# Antibody Fv variants at a helix and loop surface of bacterial dodecin

## The covered surface

The binder covered one face of a helix on dodecin, a bacterial flavoprotein, together with the loop that follows the helix and a spot near the C-terminus. This surface offered an exposed hydrophobic patch bordered by polar and charged side chains. The binder was an antibody Fv, made of a heavy and a light variable domain.

Target sequence: MSHHTYKIIELVGSSPIGTDDAIKSAIAKASLTVKHLEWFEVVETRGHIVDGAVAHFQVTLKVGFRIED

Starting design: VH: EVQLVQSGAEVKKPGSSVKVSCKASGGIFKNYSFSWVRQAPGQGLEWMGAILVAFNILNYAQKFQGRVTITADESTSTAYMELSSLRSEDTAVYYCARSRLGGEALEYWGQGTLVTVSS VL: NFMLTQPHSVSESPGKTVTISCTRSSGSIGYVYVQWYQQRPGSAPTTVIYEDDKRPSGVPDRFSGSIDSSSNSASLTISGLKTEDEADYYCQSMDSVETARVFGGGTKLTVL

Here is the predicted structure of the unmutated complex.
């Protein structure tokens, strides 16, 4: 049974639509340049407020990926 | 069945613009990324840029930044590439290619569109 | 920015094995995937290897891909060469900084 080792990268996704969209777009973009993304963990959600409304959502996430054997 | 059908050949004058279309079938259009790749006569492949349709994320090769505009129309399942300020060295076959949104591979290719830039 | 260097041409006889190299000039080739595309004259490219060593459905198993981290290179190996394999072959990798696809210069395979 092999033991796998993982690296973690930290991303900030941003979206005017919502937190799910911010996460999904950040993961899609990261997948273009990083092999084997396997999980994410939301660290925090914050947002930019303009004129009493949320202008965009910002989600900080840690994304785990497996190191190639 | 996946198909990418591109618009027909074009002859353009220097300084003008060209807009090439790529109509996609097979699968849900917004769940894909579309790249544009060109090939000058007798030359290799050159990636120009891509759109991640669902997120409207655009990536342009540095060489084409400022001259290329990539768009997508979900209602017609069509991706577009517009290249402005055309020069004779822009004479090439222009391909569209489809990938998964987070995928690095260009999995399906259109037939190519010849753009000729001449005086 | 980096370059992918391929031999300009390779040739070999039917039934033999050929290997086409693709060397990355900077940054580790192993951090991103490598694809291989085949282009016959007058045709659009098609994928023969994706994600370093995987074959799309319909691509014969005599096509294989590999990565050599020590030489910072990828290889496409075609065994049991057939005349139909005569084509241009391109490797492709990712530029992580610019989020851009980069092609090698291409290799013309001649089957004598």
């Amino acid at each position: 049974m092999s033991h796998h080792t993982y690296k973690i990268i930290e991303l900030v996704g941003s979206s005017p639509i919502g937190t799910d969209d911010a996460i999904k777009s950040a993961i899609a973009k990261a997948s273009l340049t990083v092999k084997h993304l396997e999980w994410f963990e939301v660290v925090e959600t914050r947002g930019h407020i303009v004129d009493g409304a949320v202008a965009h959502f910002q989600v900080t996430l840690k994304v785990g990926f497996r190191i190639e054997d | 069945e996946v198909q990418l059908v591109q618009s027909g050949a074009e002859v353009k004058k220097p300084g003008s613009s060209v807009k090439v279309s790529c109509k996609a079938s097979g699968g849900i259009f917004k769940n894909y990324s579309f790249s544009w790749v060109r090939q000058a006569p007798g030359q290799g492949l050159e990636w120009m840029g891509a759109i991640l349709v669902a997120f409207n994320i655009l990536n342009y090769a540095q060489k084409f930044q400022g001259r290329v505009t990539i768009t997508a129309d979900e209602s017609t399942s069509t991706a577009y590439m517009e290249l402005s300020s055309l020069r004779s060295e822009d004479t090439a076959v222009y391909y569209c290619a489809r990938s998964r949104l987070g995928g690095e591979a260009l999995e399906y290719w259109g037939q190519g569109t010849l753009v000729t830039v001449s005086s | 920015n980096f370059m992918l260097t391929q031999p300009h041409s390779v040739s070999e006889s039917p039934g033999k094995t050929v290997t086409i190299s693709c060397t990355r000039s900077s940054g580790s080739i192993g951090y991103v995937y490598v694809q291989w595309y085949q282009q016959r004259p007058g045709s659009a490219p098609t994928t023969v290897i994706y994600e370093d060593d995987k074959r799309p459905s319909g691509v014969p198993d005599r096509f294989s891909g590999s990565i050599d981290s020590s030489s910072n290179s990828a290889s496409l190996t075609i065994s049991g060469l057939k005349t139909e394999d005569e084509a241009d072959y391109y490797c492709q990798s990712m530029d992580s900084v610019e989020t851009a696809r980069v092609f090698g210069g291409g290799t013309k395979l001649t089957v004598l």

All structures and outcomes described here were computed rather than measured, with each effect judged at the interface of a predicted complex. Binder residues carry H: for the heavy chain or L: for the light chain and are numbered sequentially along each, without an antibody numbering scheme. Target residues have no prefix.

In the starting model, H:F55 lay along the helix against K24, S25 and A28, while H:L52, H:E104, L:M94 and L:T99 gathered around L32. L:V32 and L:S96 rested on T33 at the end of the helix. In the loop, K35 formed hydrogen bonds with the backbone of L:G30 and L:V32 and a salt bridge with L:D52, and L:Y33 met both K35 and H36. Each round made a variant of the best design so far and was ranked against it.

## Around the target's K35 and L32

Round 1. Once L:Y33→W was introduced, the predicted interaction with the target weakened. The tyrosine, in CDR-L1, had lain against K35 and formed a hydrogen bond with H36. Tryptophan keeps an aromatic face but is larger and lacks the hydroxyl, so the loss of that bond may have mattered in this setting. The variant could not be placed reliably on the target, and the starting design was retained.

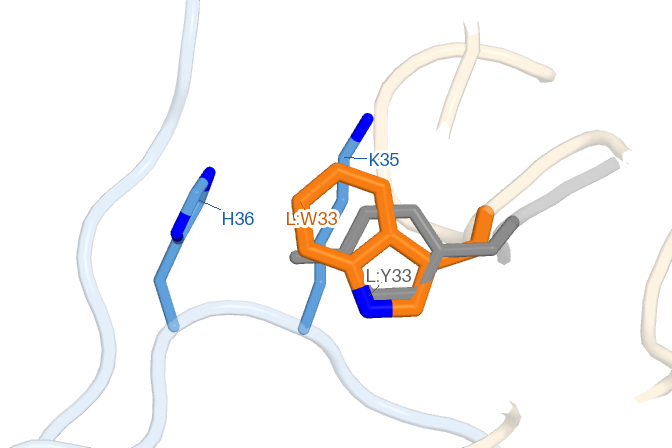
The L:Y33→W change is shown beside K35 and H36, with the old side chain in gray, the new one in orange and the target's residues in blue. Only one of the repeated predictions is pictured each time, with dashes for its possible hydrogen bonds; the description keeps to bonds found in a majority of the models.

Round 2. The H:E104→K mutant looked like a step backward in the prediction. The glutamate, in CDR-H3, had leaned on L32, presumably through the nonpolar part of its side chain. Lysine is longer and reverses the charge, which may have suited neither the leucine nor a surface already rich in lysines. No dependable model of the new contacts emerged, and the change was dropped.

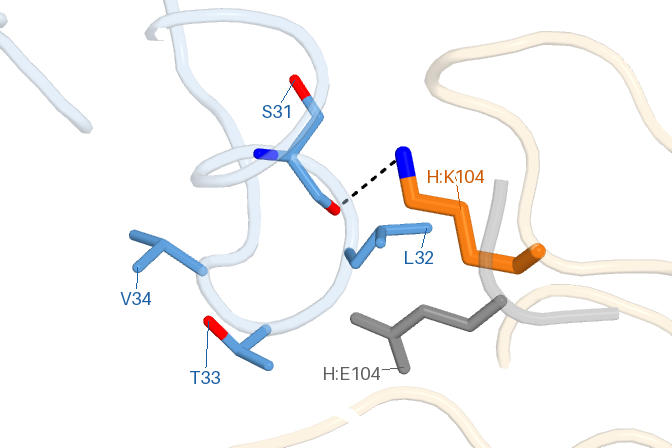
The H:E104→K change is shown with target residues S31, L32, T33 and V34.

Round 3. With H:N59→Q + L:G30→E applied, binding was predicted to be reduced. H:N59, in CDR-H2, had only grazed L32, whereas L:G30, in CDR-L1, had made a backbone hydrogen bond to K35. Glycine permits backbone shapes that other residues disfavor, so glutamate might have disturbed that bond despite having a charge complementary to lysine. The variant's position was uncertain, however, and this round could not separate the two effects. Neither change was kept.

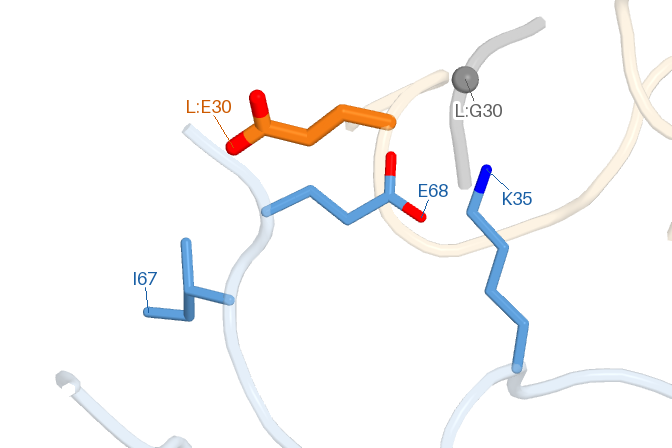
The L:G30→E change is shown with target residues K35, I67 and E68.

Round 4. Adding H:N59→Q alone was expected to make binding weaker. Glutamine retains the amide of asparagine and extends it by one methylene group. The marginal earlier contact with L32 did not explain the loss, and the new model was too uncertain to help. The change was discarded. Because it was unfavorable by itself, the preceding result could not be taken as evidence against L:G30→E alone.

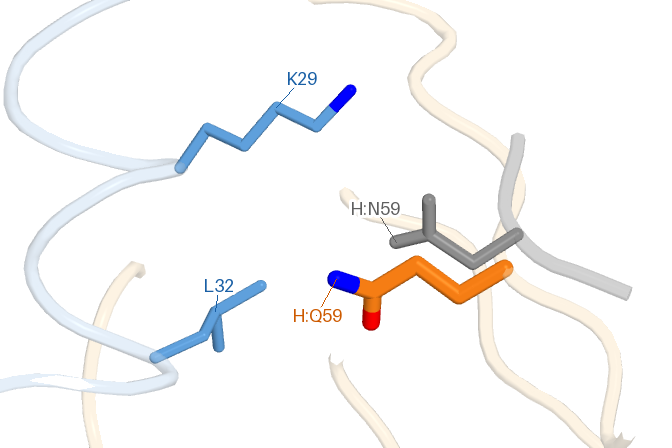
The H:N59→Q change is shown with target residues K29 and L32.

Round 5. Carrying L:D52→Q, the binder was predicted to bind worse than the best design so far. The aspartate, in CDR-L2, had formed a salt bridge with K35 while sitting close to the similarly charged E68. A neutral amide would remove both the attraction and the repulsion. Although no trustworthy arrangement was obtained, the result suggested that the salt bridge was worth more than any relief near E68. Aspartate stayed.

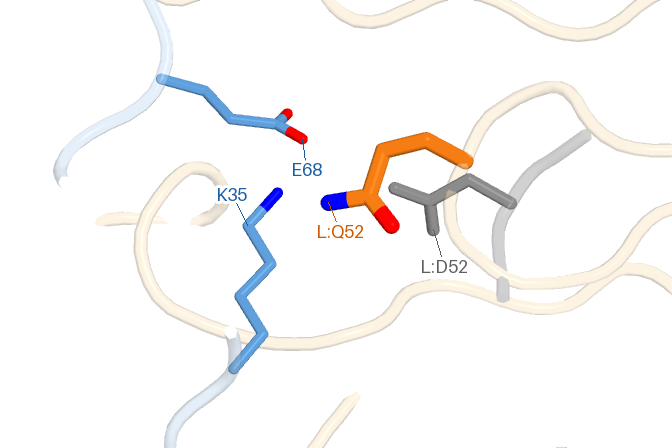
The L:D52→Q change is shown with target residues K35 and E68.

## The end of the target helix and the adjoining loop

Round 6. Once L:V32→S was introduced, the modelled interaction weakened. This CDR-L1 valine had rested against T33 while its backbone formed a hydrogen bond with K35. Serine could in principle preserve the backbone bond, but it offers much less nonpolar surface to the threonine's methyl group. Poorer packing was a plausible cause, though the new contacts remained unresolved. Valine was retained.

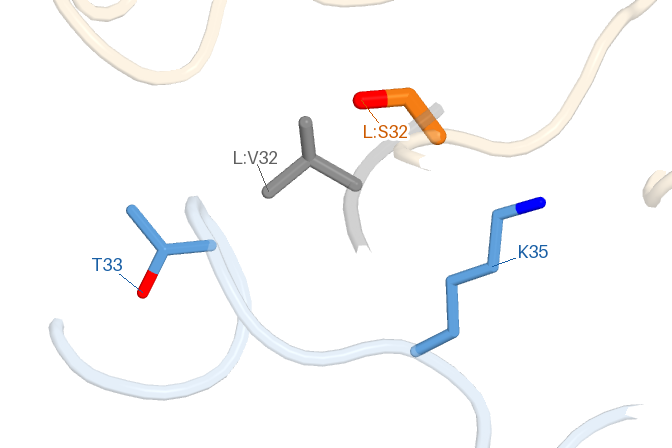
The L:V32→S change is shown with target residues T33 and K35.

Round 7. The H:G102→H mutant looked like a setback for computed binding. The glycine, in CDR-H3, had made only glancing contact with A28, S31 and L32. Light contact need not mean spare room, and an imidazole ring may have crowded the helix or altered a loop shape that depended on glycine. The prediction did not settle on a bound arrangement, and the change was set aside.

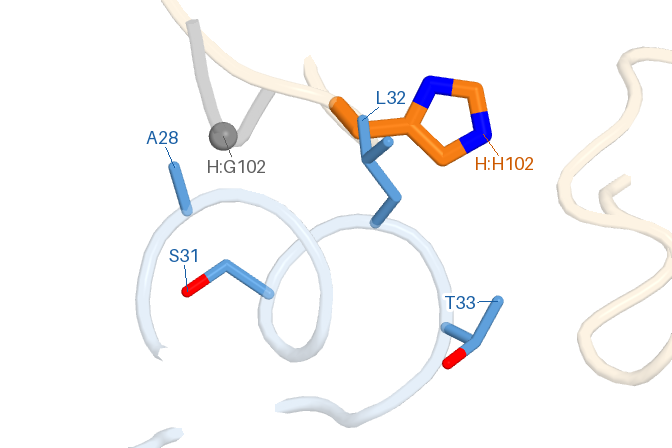
The H:G102→H variant is laid onto the earlier design's pose, with target residues A28, S31, L32 and T33 drawn.

Round 8. With L:S96→T applied, predicted binding was reduced. The serine, in CDR-L3, had sat against T33. Threonine keeps the hydroxyl and adds a branching methyl group, so the result hinted at limited space beside the end of the helix. No reliable structure was available to confirm a clash, and serine stayed.

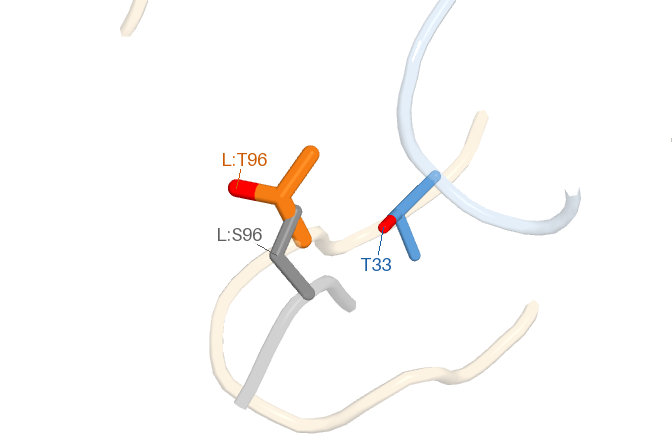
The L:S96→T change is shown with target residue T33.

Round 9. Adding L:Y33→E was expected to make binding weaker. The change removed the ring that had lain along K35 and the hydroxyl available to H36. Glutamate might have paired with the lysine, but the model was too uncertain to show this, and K35 already had an acidic partner in L:D52. An aromatic surface against the lysine's hydrocarbon stem probably served better than another charge. The starting design remained the best so far.

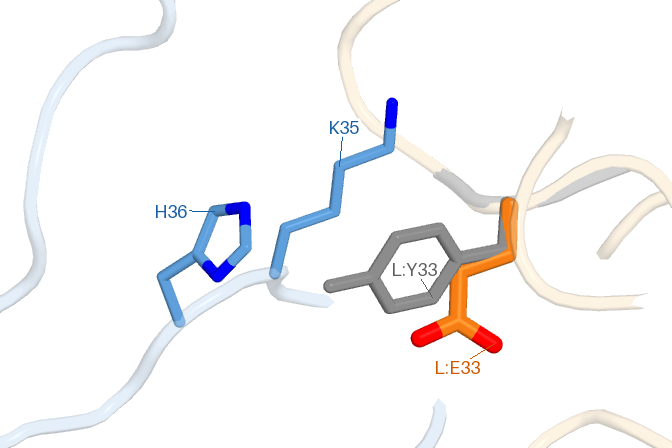
The L:Y33→E variant is laid onto the earlier design's pose, with target residues K35 and H36 drawn.

Round 10. Carrying H:E104→T, the binder was predicted to bind better than the best design so far. Both the old and the new side chain pressed against L32, so the gain involved no new partner. Threonine is compact and uncharged and has a methyl group, which probably made it a better neighbor for leucine than either glutamate or lysine. The change was carried forward.

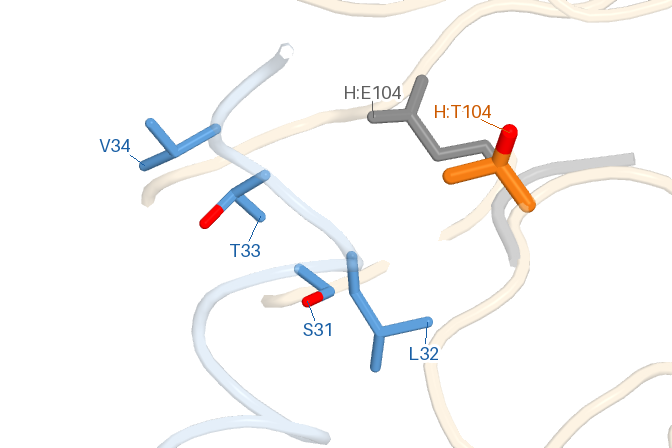
The H:E104→T change is shown with target residues S31, L32, T33 and V34.

Round 11. Once L:Y33→W + L:M94→Y was introduced, the predicted interaction weakened sharply. In the design bearing H:T104, L:Y33 had lain against K35 and formed a hydrogen bond with the backbone of H36, while L:M94, in CDR-L3, had just brushed L32. Both replacements added bulk, and a rigid tyrosine may have fitted poorly where a flexible methionine had been. Without a credible model of the complex, the loss could not be apportioned between them. Neither was kept.

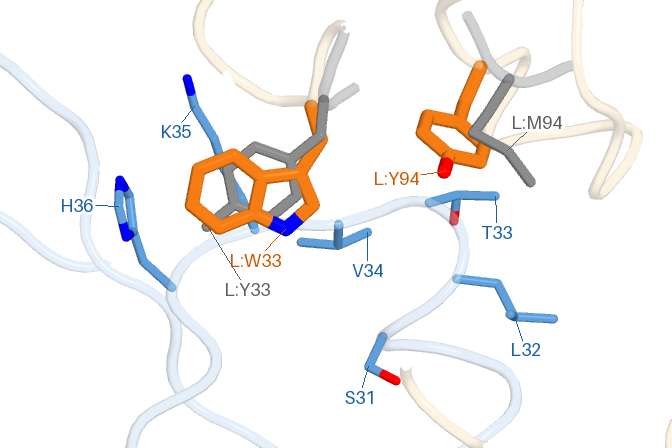
The L:Y33→W + L:M94→Y changes are shown with target residues S31 through H36.

Round 12. The H:G102→V + L:M94→Y mutant looked like a large step backward in the prediction. The glycine had skimmed A28, S31 and L32, and the methionine had been at the fringe of L32. Enlarging both may have crowded the leucine, although the variant's contacts could not be established. L:M94→Y had now appeared in two large losses, but never alone, so its share remained unknown. Both changes were dropped.

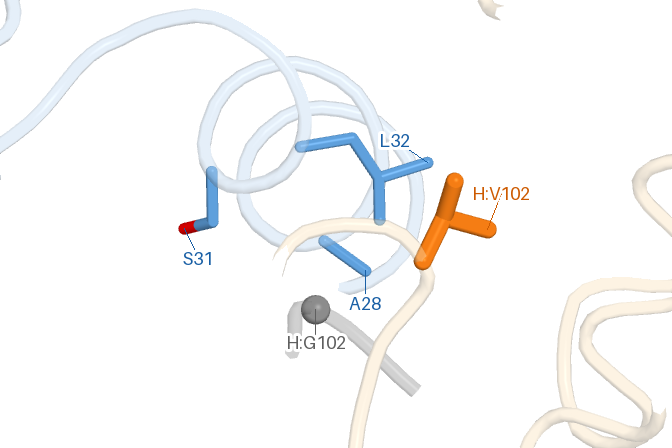
The H:G102→V change is shown with the variant laid onto the earlier design's pose, beside target residues A28, S31 and L32.

Round 13. With L:V32→Y applied, modelled binding was greatly reduced. The valine had rested on T33, and the tyrosine variant could not be positioned with any certainty. Since both the smaller serine and the much larger tyrosine had fared worse, the site appeared to suit a nonpolar side chain of modest size. Valine was again retained.

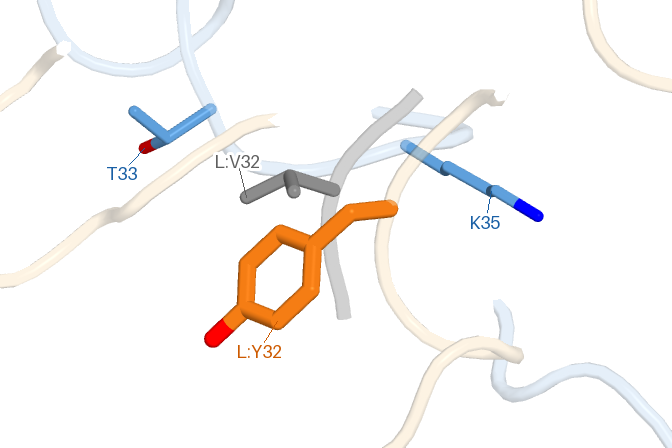
The L:V32→Y change is shown with target residues T33 and K35.

## The target's helix face and its flanks

Round 14. Adding H:L52→M was expected to make binding much tighter. In the best design so far, this CDR-H2 leucine had made only slight contact with A28. Methionine settled against both A28 and L32, which lie about one turn apart on the same face of the helix. Its longer, unbranched side chain probably reached across this hydrophobic patch more easily. The change was carried forward alongside H:E104→T.

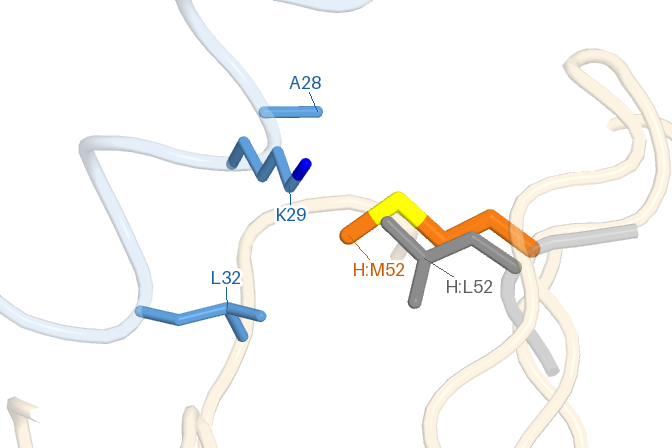
The H:L52→M change is shown with target residues A28, K29 and L32.

Round 15. Carrying L:Y33→W + L:T99→E, the binder was predicted to bind better than the best design so far. Tryptophan gave up the tyrosine's hydrogen bond to H36 but lay against both K35 and H36. In CDR-L3, the threonine had contacted L32, whereas glutamate ran alongside K29 and formed a salt bridge with it. That charge pair was a plausible source of the gain, since L:Y33→W alone had been unfavorable in round 1. However, the heavy chain had changed since then and L:T99→E was never tried alone, so neither change could take the credit. Both were kept.

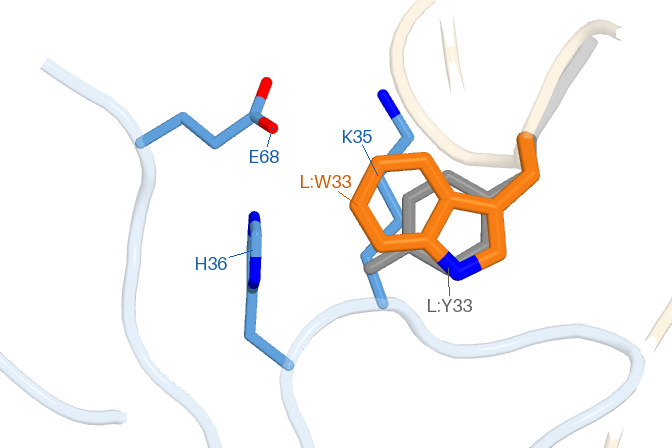
The L:Y33→W change is shown with target residues K35, H36 and E68.

## The interface as a whole

The best design overall carried H:L52→M + H:E104→T + L:Y33→W + L:T99→E. Its predicted binding ranked far above that of the starting design, and its interface was modelled with confidence.

Final design: VH: EVQLVQSGAEVKKPGSSVKVSCKASGGIFKNYSFSWVRQAPGQGLEWMGAIMVAFNILNYAQKFQGRVTITADESTSTAYMELSSLRSEDTAVYYCARSRLGGTALEYWGQGTLVTVSS VL: NFMLTQPHSVSESPGKTVTISCTRSSGSIGYVWVQWYQQRPGSAPTTVIYEDDKRPSGVPDRFSGSIDSSSNSASLTISGLKTEDEADYYCQSMDSVEEARVFGGGTKLTVL

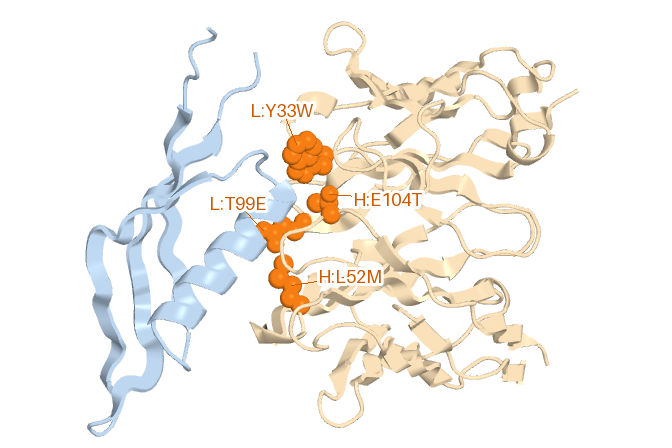
The whole final complex is shown with the target in pale blue, the binder in pale orange and the side chains that differ from the start as orange spheres.

Along the helix, the predictions favored well-fitted, uncharged side chains on the hydrophobic patch: a flexible methionine at H:52 spanning A28 and L32, and a compact threonine at H:104 against L32. Beside T33, they favored keeping valine at L:32 and serine at L:96. H:F55, which was never varied, provided aromatic cover for D21, K24, S25 and A28.

At the borders, the favored design paired the target's lysines with acidic residues, L:D52 with K35 and L:E99 with K29, and preserved the backbone hydrogen bond from L:G30 to K35. It also kept an aromatic ring at L:33 against the loop, although tryptophan there was supported only together with L:E99 and the altered heavy chain.

The predictions argued against a long charged side chain at H:104, loss of the acid at L:52, an acid in place of the ring at L:33, and lengthening H:N59. Variants that added bulk at L:32, L:96 or H:102 also ranked lower, as did both pairs containing tyrosine at L:94. Overall, they favored a binder that reached the hydrophobic patch without crowding the end of the helix and met the flanking lysines with negative charge.